The target is UTP pyrophosphatase.

Target sequence: MSDLKYLGAYPAVLQEQVRELIRADRLGVHLAKRYPERHAIQTDKALYAYANGIRQSFLRVAPAIDKVLYDSKLDVLHHALGQHRAISRVQGGKLTAKKEIRIASLFKDAPPEFLEMIVIHELAHLKEREHNKAFYRLCEYMQPGYAQFEFDLRLYLTHLDLSRG

Starting minibinder sequence: MTPEELFDKYFDEFEEVVEKKAEEYKKENPDDPDAYEDYVEAGLAALAAIYYFIKYKKGKTSLLD

Predicted starting complex, target first:
């Protein structure tokens, strides 16, 4: 039985610290204090421009992105890592990739740091398919503090789950 | 040893540990077709979080600080 489905692979000491925050009913206040802001990127058009701007800044030689959109069917709350899967399409066995990035629509209401984090994650897959050392170095290059934001996103998803239940 | 050198030196060893735990997690969650991959990704995210916490910490003692 896993109380912390988004954090199950994190160190046990850290998971216990998170459980203490939950028991004290302080997880929400913790997140609100660290992430008080929200963003204005509310449409697929705005999301495309946002993601493509980051690509042009850091990944200029990477393939162009064909499509970036919010997708309500990507309910990250039902899959621990649904937000981490980009839809990359290989057309009929060709190596020419048409790149489509789908972002769970819960990120419309998330702090801007988490939107940036998930967009960075998907953009990094344009160069690094595997979650390896090179992948995380690329993510940290594009967003200093990326790994901290991913941990905090997992806290945020935990908080949303608890708020629904 | 620099934080970057620690990351390079120990990443492969910790990755092996994460993969072993992911196999156990998959066995405990047979109805989840993504169990193994989700666990591996979360475990490698955790490894990266610890590494970059050490690299960038300024008096902090936890990722929760």

All structures and binding effects here are model predictions, so experiments might show something different.

How does swapping binder Ala42 to Gly and Phe53 to Ser change affinity for the target?

Result: It probably raises it, and this mutant becomes the parent, the design on which further swaps are made. Both positions lie in the binder's second helix. Residue 42 only grazes target Ala9, Tyr10 and Arg154 before and after, and neither side chain at 53 makes a lasting contact. Binder Leu44 loses its packing on target His131, and binder Ser62 its hydrogen bond to target Gln17, so the contacts do not explain the gain.

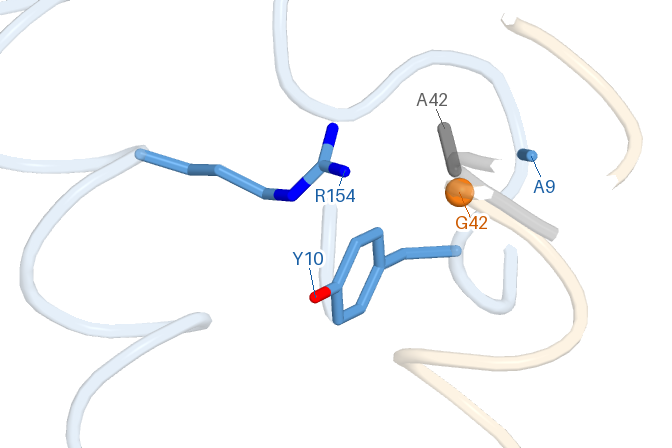
Binder Ala42 to Gly, with the old side chain gray, the new residue orange, and target Ala9, Tyr10 and Arg154 blue. In every panel, a dashed line is a polar contact in that particular model; some don't hold up in repeat predictions, and the text doesn't count them.

Does swapping binder Tyr39 to Phe and Leu63 to Ser weaken the interaction?

Result: Yes, the predicted interaction weakens greatly, and the parent stays. In the parent, Tyr39 in the second helix rests on target Ala9. Leu63, in the tail loop, lies against target Leu14 and Phe151 and makes a backbone hydrogen bond to target Gln148. The mutant cannot be placed reliably, plausibly because serine is too small and polar for that greasy patch, though the lost tyrosine hydroxyl may also matter.

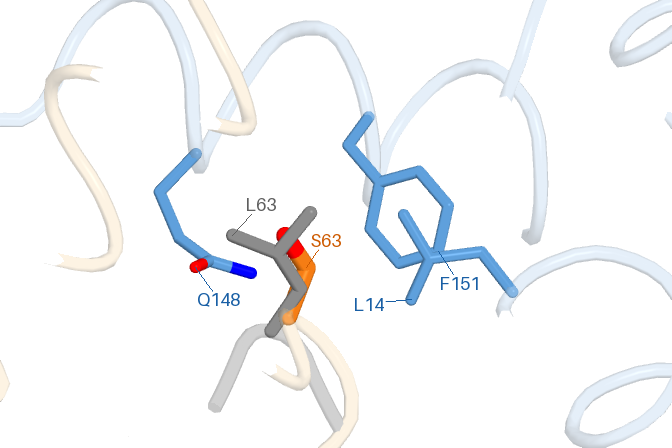
Binder Leu63 to Ser, with target Leu14, Gln148 and Phe151.

How does the mutant with binder Ala48 to Val, Tyr52 to Lys and Asp65 to Ser fare against the parent?

Result: It is predicted to fare far worse and is dropped. The parent's second helix sets Ala48 against target Tyr136 and Tyr52 against target Glu140, while its terminal Asp65 makes a backbone hydrogen bond to target Arg34. No dependable complex emerges for the mutant. Branched valine may crowd the target's ring, and lysine lacks tyrosine's flat packing surface.

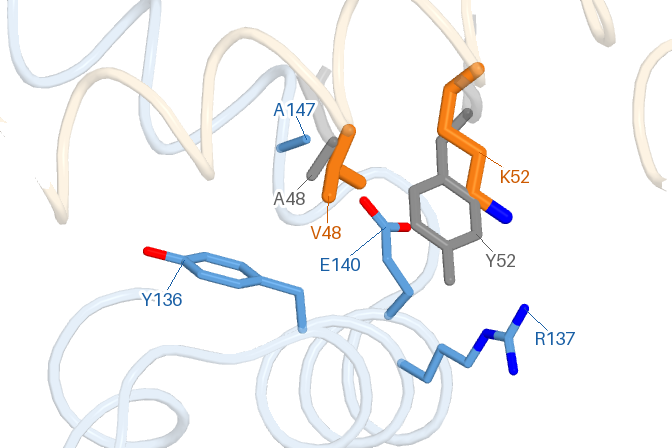
Binder Ala48 to Val and Tyr52 to Lys, near target Tyr136 and Glu140.

What happens to affinity with binder Asp8 to Tyr, Asp12 to Gly and Tyr56 to Leu?

Result: It probably falls sharply, so the parent is kept. Asp8, in the binder's first helix, forms a salt bridge with target Arg137 and a backbone hydrogen bond to target Lys133. Binder Asp12 only brushes that lysine, and binder Tyr56 skims target Glu140, Pro144 and Gly145. The mutant's placement is uncertain, but removing acids beside a basic patch, and putting flexible glycine in a helix, could both hurt.

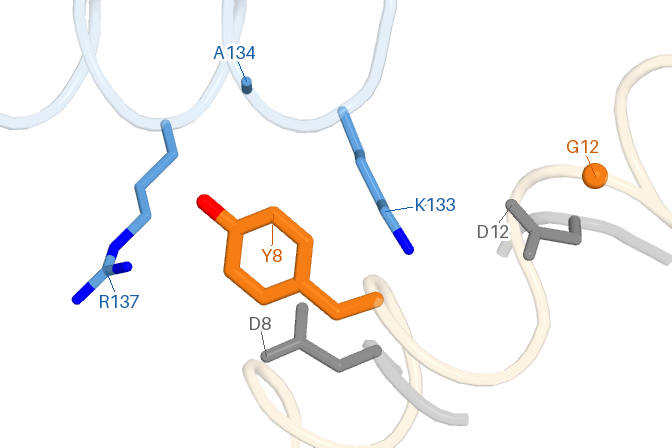
Binder Asp8 to Tyr and Asp12 to Gly, with target Lys133, Ala134 and Arg137.

Is the interaction weakened by binder Asp38 to Thr, Tyr56 to Lys and Leu63 to Thr?

Result: Yes, severely in the prediction, and the swaps are discarded. In this parent's second helix, Asp38 has no stable contact and Tyr56 only marginal ones. The mutant has no trustworthy bound structure, so suspicion falls on binder position 63, where shorter, more polar threonine would cover target Leu14 and Phe151 less well.

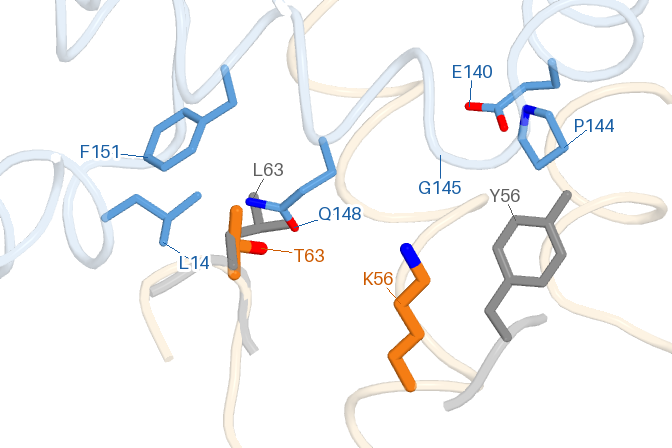
Binder Leu63 to Thr and Tyr56 to Lys, near target Leu14, Glu140, Pro144 and Phe151.

Compared with the parent, how does a binder with Ala45 to Arg, Ile50 to His and Tyr52 to His fare?

Result: It is expected to fare much worse, and the parent stands. Along the parent's second helix, Ala45 fits against target Tyr136 and Glu150, Ile50 grazes target Pro11, and Tyr52 leans on target Glu140. Arginine might seem a good partner for the target's Glu150, but it may be too bulky for an alanine's space. With no reliable complex, the histidines cannot be ruled out.

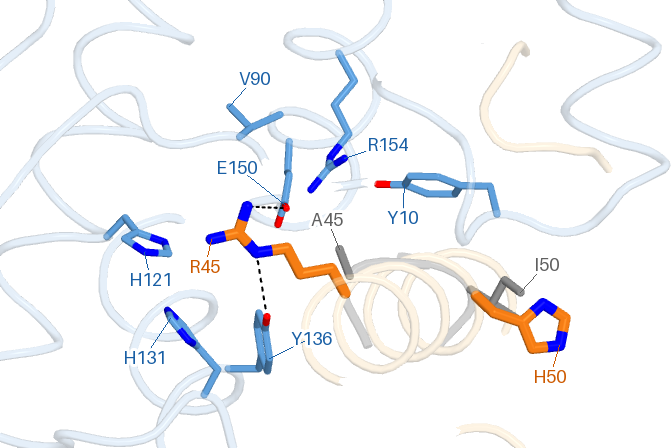
Binder Ala45 to Arg and Ile50 to His, near target Tyr10, Tyr136 and Glu150.

How do binder Ile50 to Tyr, Tyr52 to Phe and Thr61 to Lys change affinity?

Result: They probably raise it, making this mutant the new parent. Binder Phe52 keeps the packing on target Glu140, suggesting that the hydroxyl is dispensable. Binder Tyr50 gives up the faint touch on target Pro11, and tail position 61 has no lasting contact either way. Meanwhile, binder Glu4, Phe7 and Asp8 gain packing against target Arg137. That closer fit of the first helix may explain the gain, though no single swap can be credited.

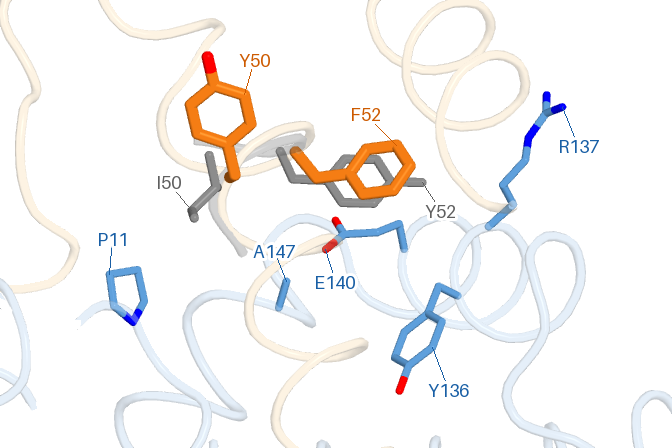
Binder Tyr52 to Phe and Ile50 to Tyr, near target Pro11, Arg137 and Glu140.

Do binder Phe7 to Leu and Ser53 to Thr weaken the interaction?

Result: Yes, the modelled interaction is much weaker, so neither is kept. In this parent, Phe7 spreads across target Lys133, Tyr136 and Arg137, and Ser53 hydrogen bonds to the backbone of target Gln148. Neither replacement holds a contact. Binder Glu4 and Asp8 also stop packing on target Arg137, and binder Phe11 leaves target Asn132. The broad ring may help seat the whole first helix, although the lost serine bond could contribute.

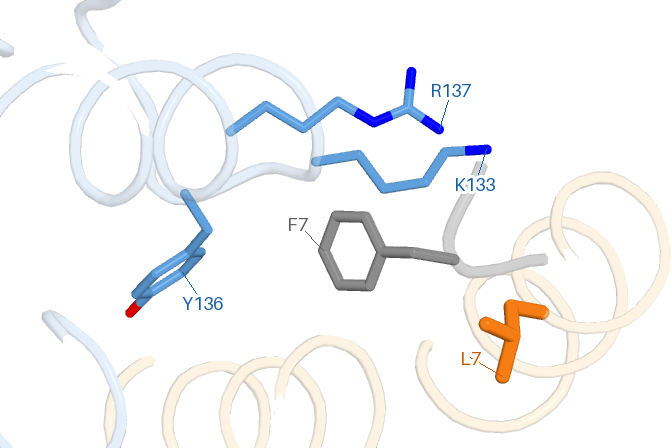
Binder Phe7 to Leu, with target Lys133, Tyr136 and Arg137.

How does the mutant carrying binder Leu44 to Tyr, Ser53 to Phe and Leu64 to Glu compare with the parent?

Result: It fares far worse in the prediction and is set aside. The parent's tail nestles Leu64 among target Leu14, Gln17, Val18, Leu21, His30 and Phe151, a largely hydrophobic pocket where burying a charge should be costly. The mutant has no dependable placement, however, and it also alters binder Leu44, which lies on target Tyr136, and removes the Ser53 hydroxyl.

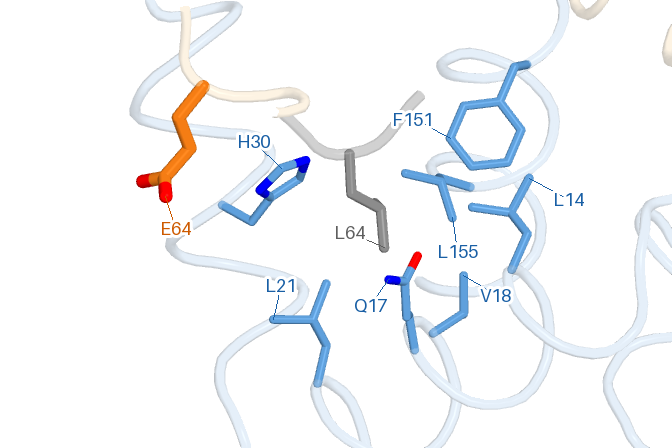
Binder Leu64 to Glu, overlaid on the parent's pose, near target Leu14, Val18, Leu21 and Phe151.

What do binder Tyr39 to Asp and Phe52 to Ile do to affinity?

Result: They probably lower it greatly, leaving the parent in place. Both remove rings from the binder's second helix, one resting on target Ala9 and the other on target Glu140. The mutant cannot be positioned with confidence. Charged aspartate seems a poor partner for alanine, and branched isoleucine may not reproduce a ring's reach.

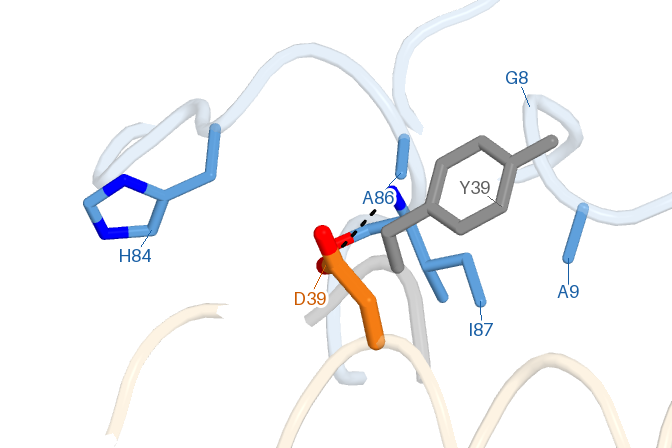
Binder Tyr39 to Asp, near target Gly8, Ala9 and Ile87.

Does the interaction weaken with binder Asp38 to Thr and Leu63 to Gly?

Result: Yes, a large loss is predicted, and the parent stays. In the current parent, Asp38 touches target His84 and forms a salt bridge with target Arg85, while Leu63 covers target Tyr10, Leu14 and Phe151. Threonine removes the charge, and glycine removes the hydrophobic side chain and may loosen the tail. Either could explain why no reliable complex is found.

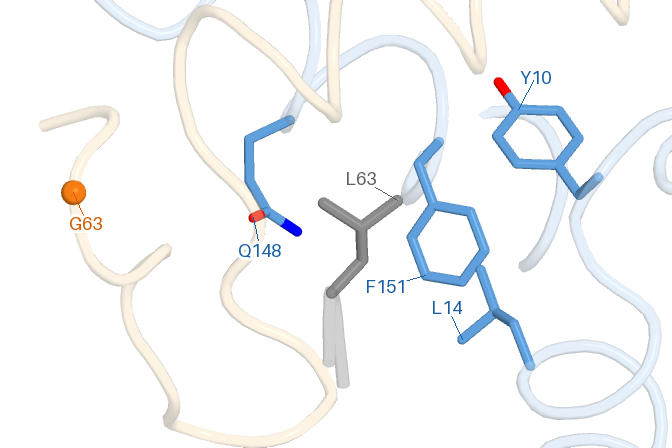
Binder Leu63 to Gly, overlaid on the parent's pose, with target Tyr10, Leu14, Gln148 and Phe151.

How does a binder with Asp34 to Met, Ala46 to Ser and Asp65 to Pro fare beside the parent?

Result: It is predicted to fare worse and is not carried forward. Binder loop residue 34 trades a salt bridge with target Arg85 for packing on target His78. Binder Ser46 still meets target Tyr10, while Pro65 exchanges the backbone hydrogen bond to target Arg34 for contact with target His30. Binder Asp38 also loses its bridge to target Arg85, and binder Lys60 its hydrogen bond to target Gln148. The new packing may not repay these polar losses.

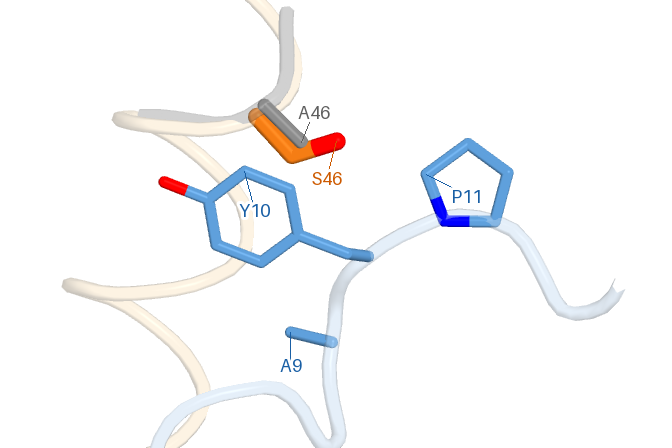
Binder Ala46 to Ser, with target Ala9, Tyr10 and Pro11.

How is affinity affected by binder Asp12 to Ala, Asp34 to Glu and Leu63 to Thr?

Result: It probably drops steeply, so the parent is retained. Binder Asp12 hardly reaches target Lys133, and glutamate at 34 preserves the charge that pairs with target Arg85. Although the mutant's placement is unresolved, the likeliest cause is again the loss of leucine from the patch around target Leu14 and Phe151.

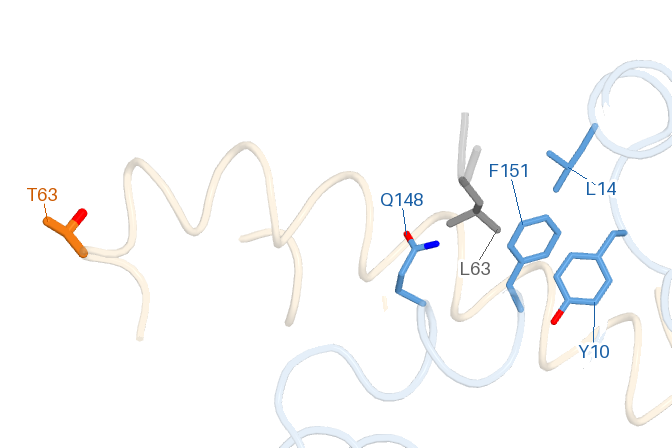
Binder Leu63 to Thr, overlaid on the parent's pose, with target Tyr10, Leu14, Gln148 and Phe151.

Do binder Phe14 to Trp, Asp34 to Phe and Lys55 to Leu weaken the interaction?

Result: No, the predicted interaction tightens greatly, and this mutant becomes the parent. Binder Phe34 lies against target His78, and binder Phe52 gains contact with target Arg137 as binder Asp8 loses its packing there. The salt bridges from binder positions 34 and 38 to target Arg85 disappear. Methionine at 34 makes the same trade in a mutant that fares worse, so reaching the histidine is not enough. A ring may suit it better, or binder Trp14 and Leu55, which like their predecessors hold no target contact, may steady their helices.

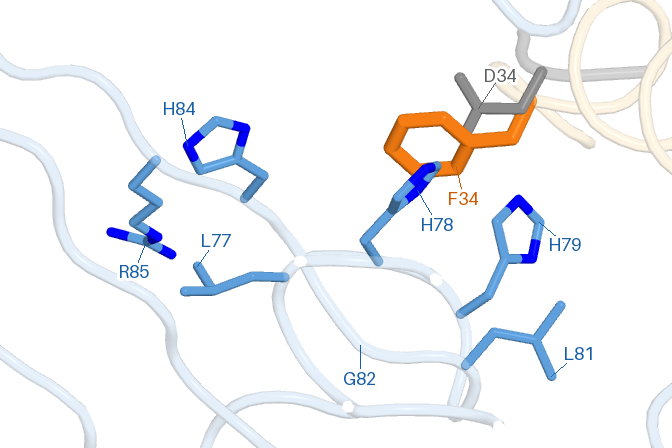
Binder Asp34 to Phe, near target His78, His79 and Arg85.

How does the mutant with binder Gly43 to Phe, Ala46 to Ile and Phe52 to Leu fare against the parent?

Result: It is expected to fare far worse and is dropped. In the parent's second helix, Gly43 skims target Ala9, Ala46 sits on target Tyr10, and Phe52 spans target Arg137 and Glu140. The mutant yields no convincing complex. Added bulk at 43 and 46 may hold the helix away from the target, while leucine gives up the ring at 52.

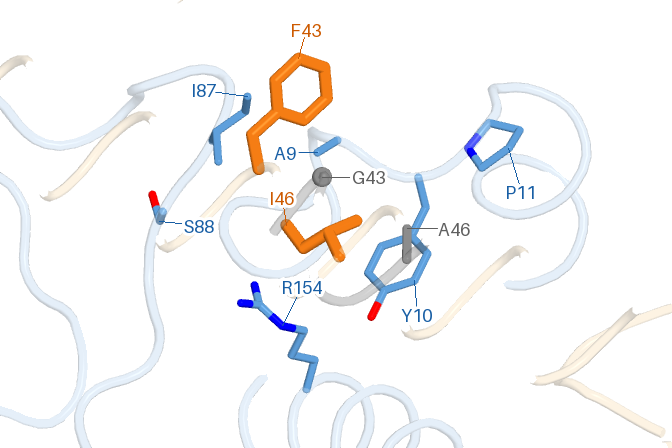
Binder Ala46 to Ile and Gly43 to Phe, near target Ala9, Tyr10 and Pro11.

How do binder Glu4 to Asp, Glu37 to Ser and Ala45 to Val change affinity?

Result: They probably lower it a great deal, and the parent stands. The binder's shorter Asp4 scarcely reaches target Arg137, its Val45 loses alanine's packing on target Glu150, and position 37 has no steady contact either way. The binder shifts, pairing Asp12 with target Lys133, setting Tyr39 on target Ile87 and moving Glu41 away from the like charge of target Glu150. However, binder Ala48 leaves target Tyr136, and binder Asp8 loses its backbone hydrogen bond to target Lys133. Valine's bulk may be what unseats the helix.

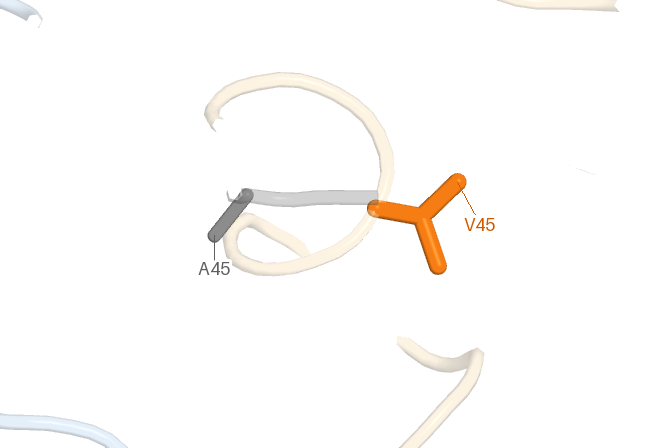
Binder Ala45 to Val, with the parent overlaid on the mutant's pose and no target residue near enough to draw.

The best design overall is the parent formed by Phe14 to Trp, Asp34 to Phe and Lys55 to Leu. It also carries Ala42 to Gly, Phe53 to Ser, Ile50 to Tyr, Tyr52 to Phe and Thr61 to Lys, and is predicted to bind far better than the start, with a confidently modelled interface.

Final sequence: MTPEELFDKYFDEWEEVVEKKAEEYKKENPDDPFAYEDYVEGGLAALAAYYFSILYKKGKKSLLD

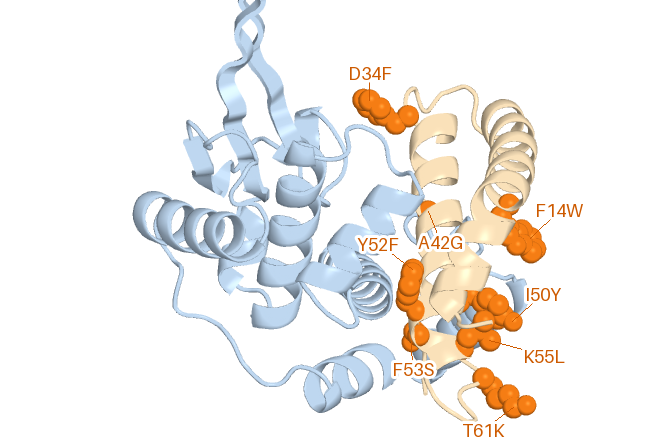
The final complex, with the target pale blue, the binder pale orange and side chains that differ from the start as orange spheres.

The predictions favor a binder whose tail places Leu63 and Leu64 on the hydrophobic surface around target Leu14 and Phe151. In the first helix, they favor aromatic Phe7 and Phe11 with acidic Glu4 and Asp8, facing the region of target Lys133 and Arg137. In the second, they favor small alanines at 45, 46 and 48, rings at 39 and 52, and Ser53 hydrogen bonding to target Gln148. Binder Phe34 against target His78 is favored in company with Trp14 and Leu55, even without salt bridges to target Arg85.

The predictions disfavor small, polar or charged replacements for the tail leucines, bulk where the second helix lies close to the target, and loss of the contacting rings or the acid at binder position 8. Because every mutant combines swaps, each of these preferences remains an inference.